Designing a minibinder for a Fusobacteriaceae effector binding protein

This site mixes oily aromatic rings and methionines with hydroxyl groups and charges. A binder has to cover the greasy surface without stranding polar groups away from water. The target is a transcription activator effector binding protein from Fusobacteriaceae, and the binder is a helical miniprotein of 75 residues.

The target sequence, possibly one domain of the protein: MKFEIIEFETRNCFGIENHITKKDKMGSNIFSNMWEILMDSIDYKKLKYSFGVSKNYQMDTQEFDYIACVEVGTPLIKNMEYTKTVIPAGKYAKFKSKGVMSSEVMEKFYTDVFSFSMTSGKLLYDMDRGINSFELYDESYRGIDDPESIFYLLIPIK

The starting binder: MRRRRRRRRRRRRRRRRRWREGSKLAKYIVRLHEIMIRVMMLMQKNGSTDPEVAMKLFERLLEELRKELEEAEEQ

Here is the predicted structure of the unmutated complex.
Amino acid sequence: MKFEIIEFETRNCFGIENHITKKDKMGSNIFSNMWEILMDSIDYKKLKYSFGVSKNYQMDTQEFDYIACVEVGTPLIKNMEYTKTVIPAGKYAKFKSKGVMSSEVMEKFYTDVFSFSMTSGKLLYDMDRGINSFELYDESYRGIDDPESIFYLLIPIK
Amino acid sequence: MRRRRRRRRRRRRRRRRRWREGSKLAKYIVRLHEIMIRVMMLMQKNGSTDPEVAMKLFERLLEELRKELEEAEEQ
Repeated sequence: MKFEIIEFETRNCFGIENHITKKDKMGSNIFSNMWEILMDSIDYKKLKYSFGVSKNYQMDTQEFDYIACVEVGTPLIKNMEYTKTVIPAGKYAKFKSKGVMSSEVMEKFYTDVFSFSMTSGKLLYDMDRGINSFELYDESYRGIDDPESIFYLLIPIK
Repeated sequence: MRRRRRRRRRRRRRRRRRWREGSKLAKYIVRLHEIMIRVMMLMQKNGSTDPEVAMKLFERLLEELRKELEEAEEQ
């Protein structure tokens, strides 16, 4: 598993945020709806990155908050109700996923990320950073069906 | 960065379409992500550094997820 340790700068962002319940995880289109609303409302001309930020994970309910977002300053072309958030500065482990996002490929990716994180001795998860983790999408993301599609998973580390 | 209007509209539509068309797969990815976060946080909160315990729990949760997805596909 290849990864990078990077220093991420504070990013001020806005987007579509929802609290993710057990019901949402079982049968909701809530994630695709968030991304659809966001992507319909912004001007792609200025877009370099988009982020999927997971935060406030609750161990007892297994519920959390998720925001599909872009950096402040991205022009809106359609009104939307939005939430502001911050991706905190600091160290992150940045993992690259490339390929068709099949269940097999994604399961291997997350297993490798987790296994490496637990066994390497190099990564200490920072549960106090203010977010749990985030996905990073740039021009290399081609959707779920393209073998050349790339996205990144960033995990806060101490 | 290429700025042709036609290609830009196709990229935007392809991103949006793929999220919709892959909603079942998107739910799977979110569940994988959640499982990872859950076990990482549990280990940190408990002060545990035993990777074998963490990996066994992670693998158990993955097995449960696989079974859930197999049942959903049969419907």

All structures and outcomes here are computed predictions, unconfirmed by experiment. Each trial edits the incumbent, the best binder so far, and its edits carry forward only if predicted affinity rises.

Trial 1. What do S23L and L42Y do to the starting binder? Result: predicted affinity is about the same. Binder residue 23, in a loop, only grazes target Ser32 as either serine or leucine. In helix 2, binder Tyr42 rests on target Met59 as the leucine did, so neither larger side chain finds a new partner.

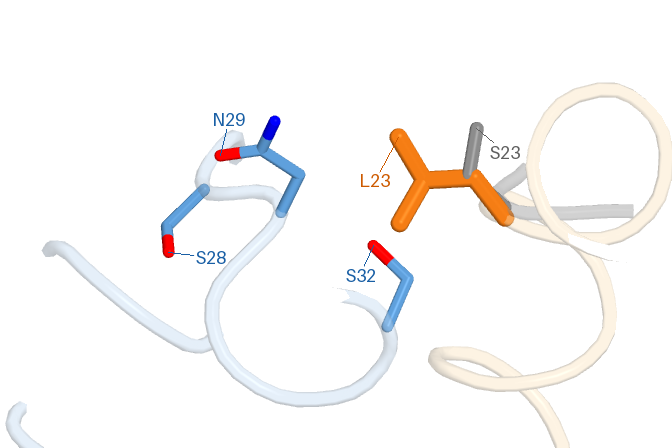
S23L near target Ser28, Asn29 and Ser32, with the old side chain gray, the new one orange and target residues blue. The close-ups each come from a single predicted structure, whose polar contacts are dashed; the discussion ignores those that don't recur across predictions.

Trial 2. How do R20I and F58S fare? Result: predicted affinity falls sharply. The edits remove binder Arg20's salt bridge to target Glu36 and binder Phe58's packing against target Thr111 and Phe114. Either loss could matter, but the new complex cannot be placed reliably.

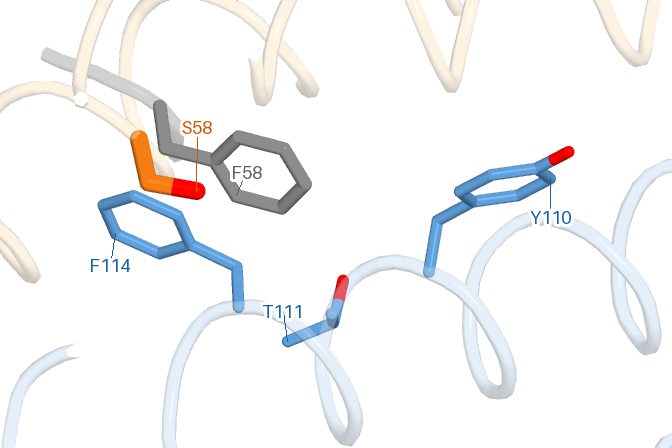
F58S beside target Tyr110, Thr111 and Phe114.

Trial 3. What about R31E and M40N, both in helix 2? Result: predicted affinity falls. In the incumbent, Arg31 touches target Lys25, and Met40 nestles among target Phe114, Tyr125 and Ile155. A short, polar asparagine probably suits that oily patch poorly, though the edited binder's position is uncertain.

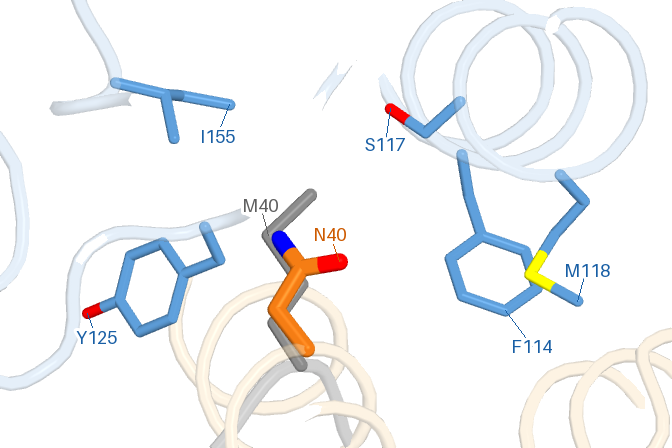
M40N among target Phe114, Tyr125 and Ile155.

Trial 4. What follows from R16H and S23P? Result: predicted affinity rises, and this design becomes the incumbent. Binder residue 16 gives up its salt bridge to target Asp40, while binder Pro23 meets target Asn29. The binder shifts, bringing its Arg18 to target Trp35 and its Lys27 to target Met26. Proline may stiffen the loop in a way leucine could not, but neither edit is tested alone.

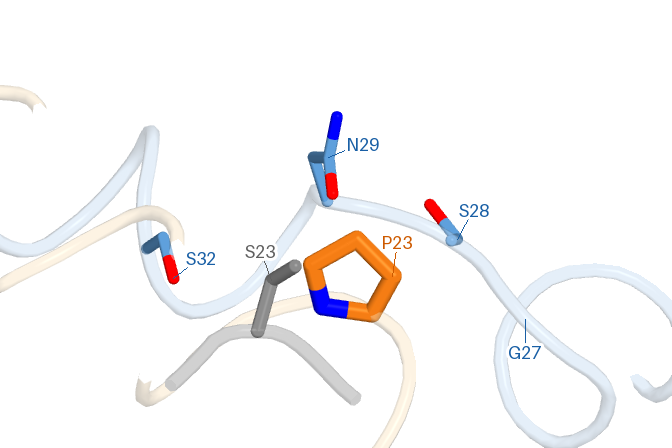
S23P near target Gly27, Ser28, Asn29 and Ser32.

Trial 5. How does helix 2 respond to E34M and R38Q? Result: predicted affinity rises sharply, and both edits join the incumbent. Binder Glu34 had a salt bridge to target Lys25 and a hydrogen bond to target Tyr57; methionine instead lies against target Ser54, Tyr57, Phe64 and Asn132. Binder Gln38 keeps arginine's packing on target Tyr57 and Met59 and forms hydrogen bonds to target Tyr57 and Gln62.

Neutral side chains plausibly cost less to bury in this partly aromatic patch. The binder also shifts again, setting its Trp19 against target Leu47 and Asp138, so the gain need not be entirely local.

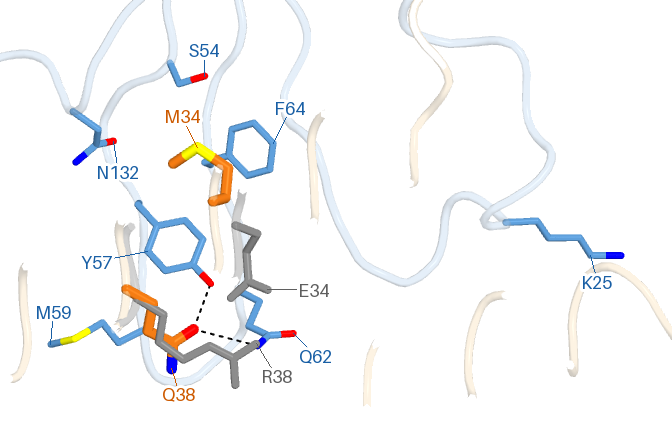
E34M and R38Q with target Ser54, Tyr57, Met59, Gln62, Phe64 and Asn132.

Trial 6. What happens with L25F and R31A? Result: there is a large fall in predicted affinity. Binder Phe25 keeps the loop's contact with target Met101 and adds target Phe31. Binder Ala31 touches target Lys25 but lacks arginine's hydrogen bond to target Gln62 and its packing on target Lys22 and Met26. Those losses, or extra bulk in the loop, may be responsible.

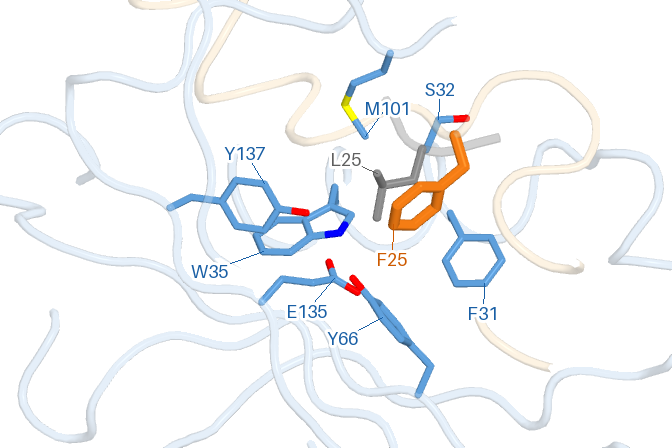
L25F near target Phe31, Trp35 and Met101.

Trial 7. Where do W19F and A54G lead? Result: predicted affinity falls steeply. Binder Trp19 in helix 1 spans target Leu47, Tyr49, Tyr137, Asp138 and Tyr141, whereas the smaller phenylalanine finds no stable partner. In helix 3, glycine largely loses alanine's contact with target Phe114 and Met118. Both edits appear to uncover nonpolar surface.

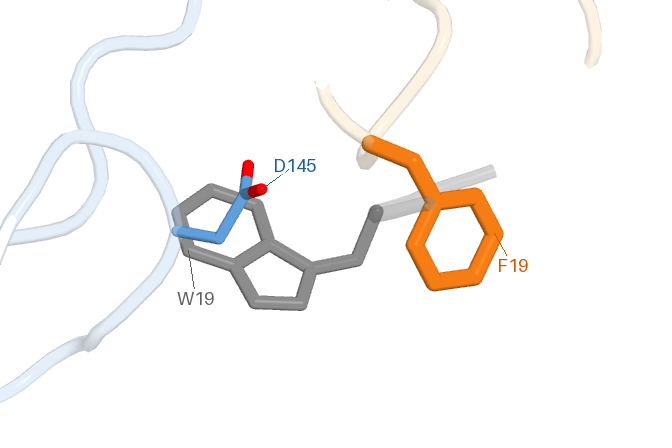
W19F near target Asp145, with the old binder laid onto the new pose.

Trial 8. What is the effect of Q38R and R66E? Result: predicted affinity falls far below the incumbent's. Restored binder Arg38 hydrogen-bonds to target Gln62 but not to target Tyr57. At binder position 66, a salt bridge to target Glu107 becomes a meeting of negative charges, which is probably repulsive.

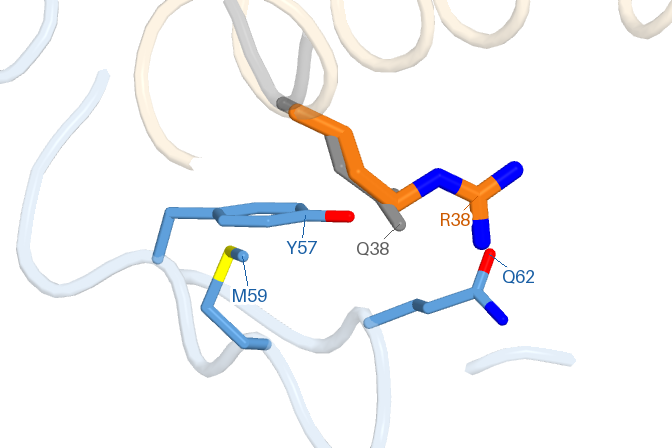
Q38R beside target Tyr57, Met59 and Gln62.

Trial 9. How do L25W and M34I compare with the incumbent? Result: predicted affinity falls sharply. Binder Trp25 leaves target Met101 for target Phe31, Tyr66 and Glu135. Binder Ile34 keeps target Tyr57 and Phe64 and adds Gln62, but loses Ser54 and Asn132. Branched isoleucine may fit less well than flexible methionine, or the big ring may displace the loop.

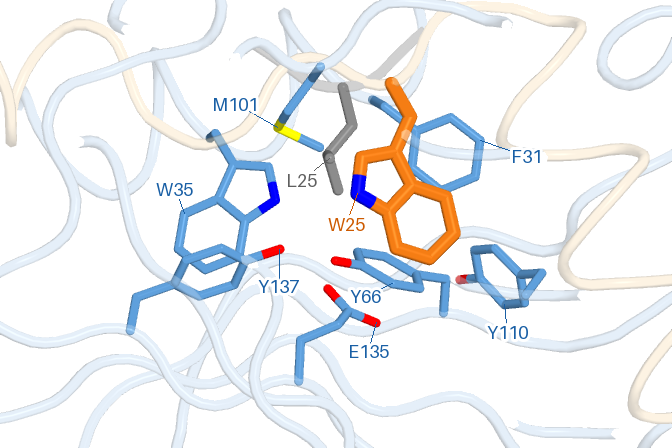
L25W among target Phe31, Tyr66, Met101 and Glu135.

Trial 10. What comes of E21I and A54E? Result: a steep fall in predicted affinity follows. Binder residue 21 has little target contact in either form. Binder Glu54 retains alanine's contact with target Met118 but loses target Phe114, suggesting that a charge is unwelcome on this greasy surface.

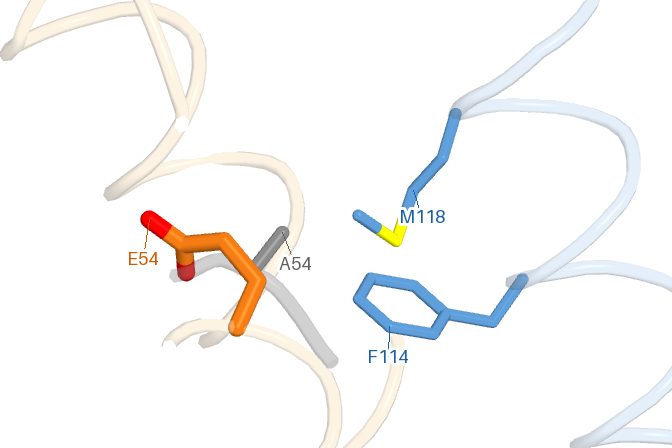
A54E beside target Phe114 and Met118.

Trial 11. What do K24G and I35D change? Result: predicted affinity falls a long way. Glycine loses most of binder Lys24's packing on target Ile144 and may loosen the loop. Binder Ile35 only skims target Gln62, so any cost of aspartate, which has no lasting contact, might come from destabilizing helix 2.

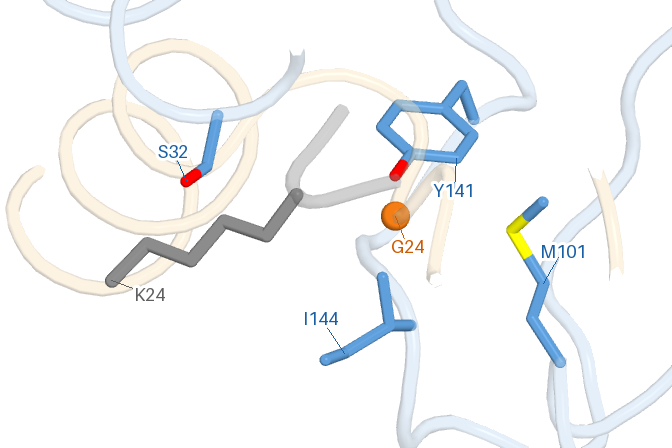
K24G near target Met101, Tyr141 and Ile144.

Trial 12. And H16V with Q38I? Result: predicted affinity falls heavily. Binder residue 16 merely brushes target Tyr44 before and after. Binder Ile38 still touches target Tyr57 but cannot make glutamine's hydrogen bonds to target Tyr57 and Gln62, the likelier source of the loss.

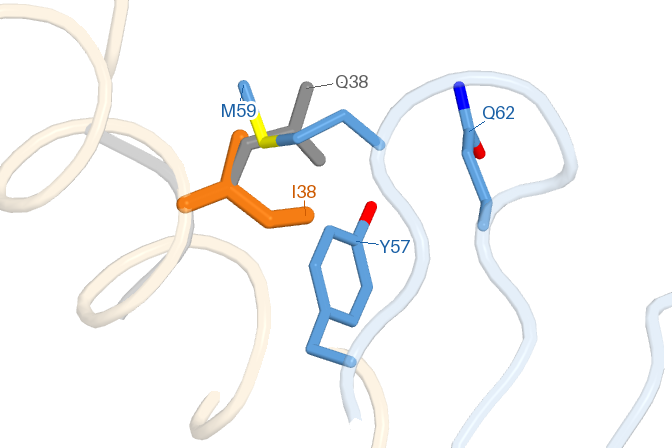
Q38I with target Tyr57, Met59 and Gln62.

Trial 13. What happens when K27I accompanies M41K? Result: predicted affinity holds roughly steady, and the incumbent stays. Binder Ile27 loses lysine's hydrogen bonds to the backbone of target Thr21 and Asp24 but packs against target Asp24, Met26, Ser28 and Phe31. Binder Lys41 keeps target Met59 while losing target Tyr57 and Tyr125. New packing may offset the losses, or the lost contacts may matter little.

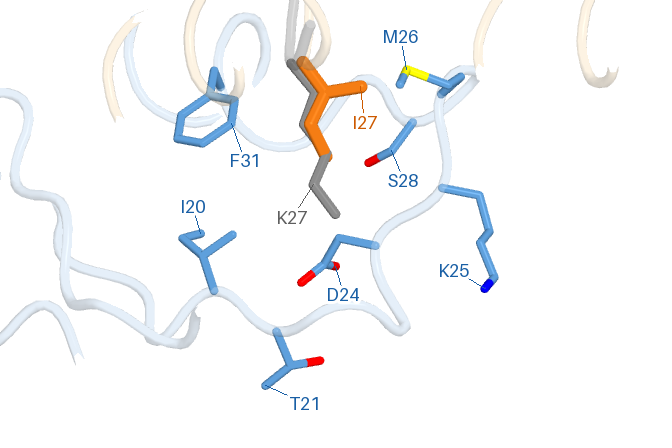
K27I among target Thr21, Asp24, Met26, Ser28 and Phe31.

Trial 14. How do W19Q and E21I turn out? Result: the fall in predicted affinity is large. Binder Gln19 only grazes target Tyr141 and Gly143, abandoning tryptophan's tyrosine-rich patch, while binder residue 21 remains peripheral. The missing ring is a plausible cause, although E21I also appears in the fall of trial 10.

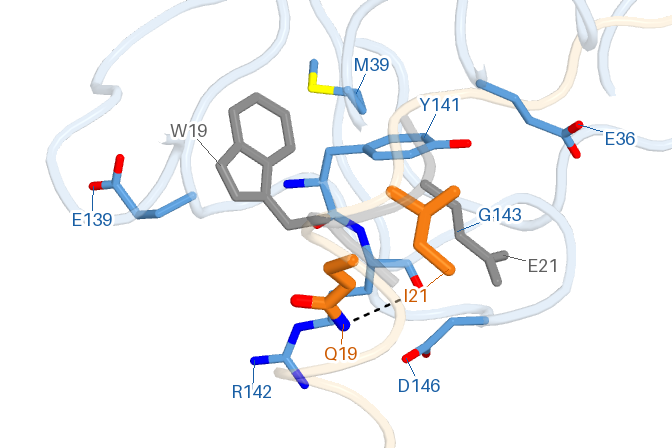
W19Q and E21I near target Met39, Tyr141 and Gly143.

Trial 15. What do G22M and M36L bring? Result: predicted affinity falls sharply. Binder Leu36 touches target Tyr110, Val113 and Phe114, just as methionine did. Binder Met22 presses on target Ser32 and Trp35, where glycine had little contact, and neighboring binder Pro23 loses the incumbent's contacts with target Trp35, Tyr137 and Tyr141. A side chain here may reshape the loop.

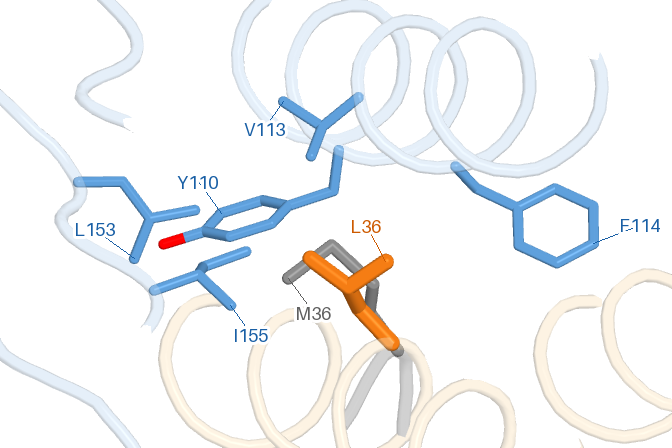
M36L beside target Tyr110, Val113 and Phe114.

Trial 16. How does the binder take I35A and L65K? Result: predicted affinity falls by a wide margin. Binder Ala35 loses a faint contact with target Gln62. In helix 3, binder Lys65 trades leucine's packing on target Met26 for a hydrogen bond to target Gln62, which may not repay the lost nonpolar contact.

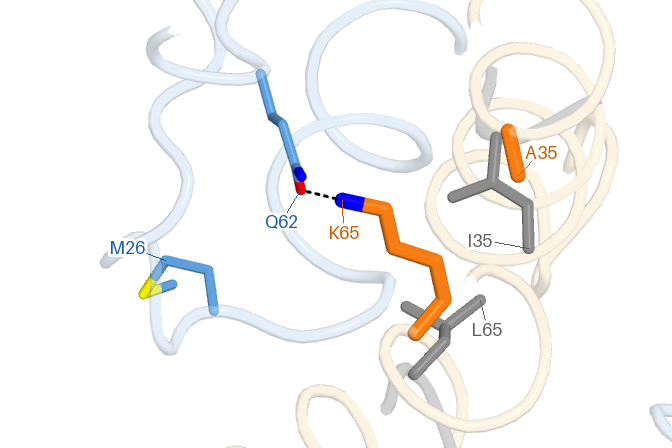
L65K and I35A with target Met26 and Gln62.

Trial 17. What about G22S and M41Q? Result: predicted affinity falls steeply. Binder Gln41 keeps target Tyr125 but loses target Tyr57 and Met59. Binder Ser22 hardly reaches the target, and binder Pro23 again leaves target Tyr137 and Tyr141. Since trial 13 tolerates replacing binder Met41, suspicion leans toward the loss of glycine's backbone freedom.

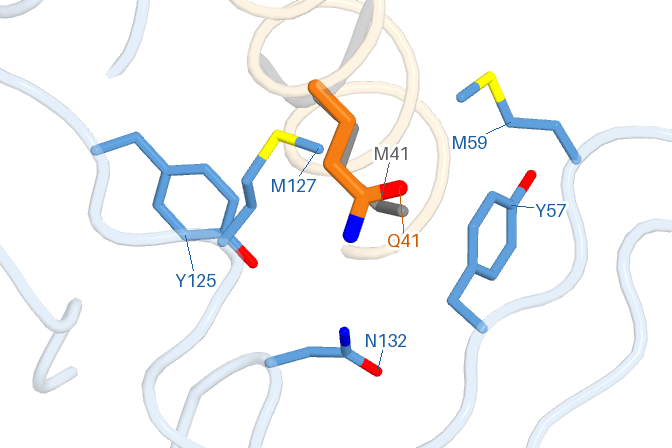
M41Q near target Tyr57, Met59 and Tyr125.

The best design overall comes from trial 5. It carries R16H, S23P, E34M and R38Q, with a confidently modelled interface and predicted affinity far above the start.

Its sequence: MRRRRRRRRRRRRRRHRRWREGPKLAKYIVRLHMIMIQVMMLMQKNGSTDPEVAMKLFERLLEELRKELEEAEEQ

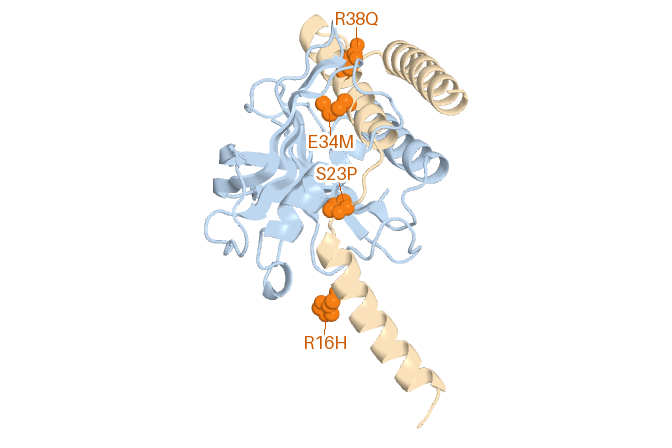
The final complex, with the target pale blue, the binder pale orange and side chains that differ from the start as orange spheres.

The predictions favor a largely hydrophobic face on binder helix 2. Its Leu32, Met36 and Met40 cover the surface around target Tyr110 and Phe114, supported by small Ala54 and aromatic Phe58 from binder helix 3. Around target Tyr57, they favor flexible binder Met34 paired with hydrogen-bonding Gln38.

Elsewhere on the binder, they favor broad Trp19 against the target's tyrosines, a Gly22 and Pro23 loop with moderately sized Leu25, nonpolar Leu65 on target Met26, and positive Arg66 opposite target Glu107. They argue against shrinking the aromatic anchors, adding bulk at binder position 22 or 25, and putting polar groups against target Phe114. Because every trial pairs its edits, these preferences for single positions remain inferences.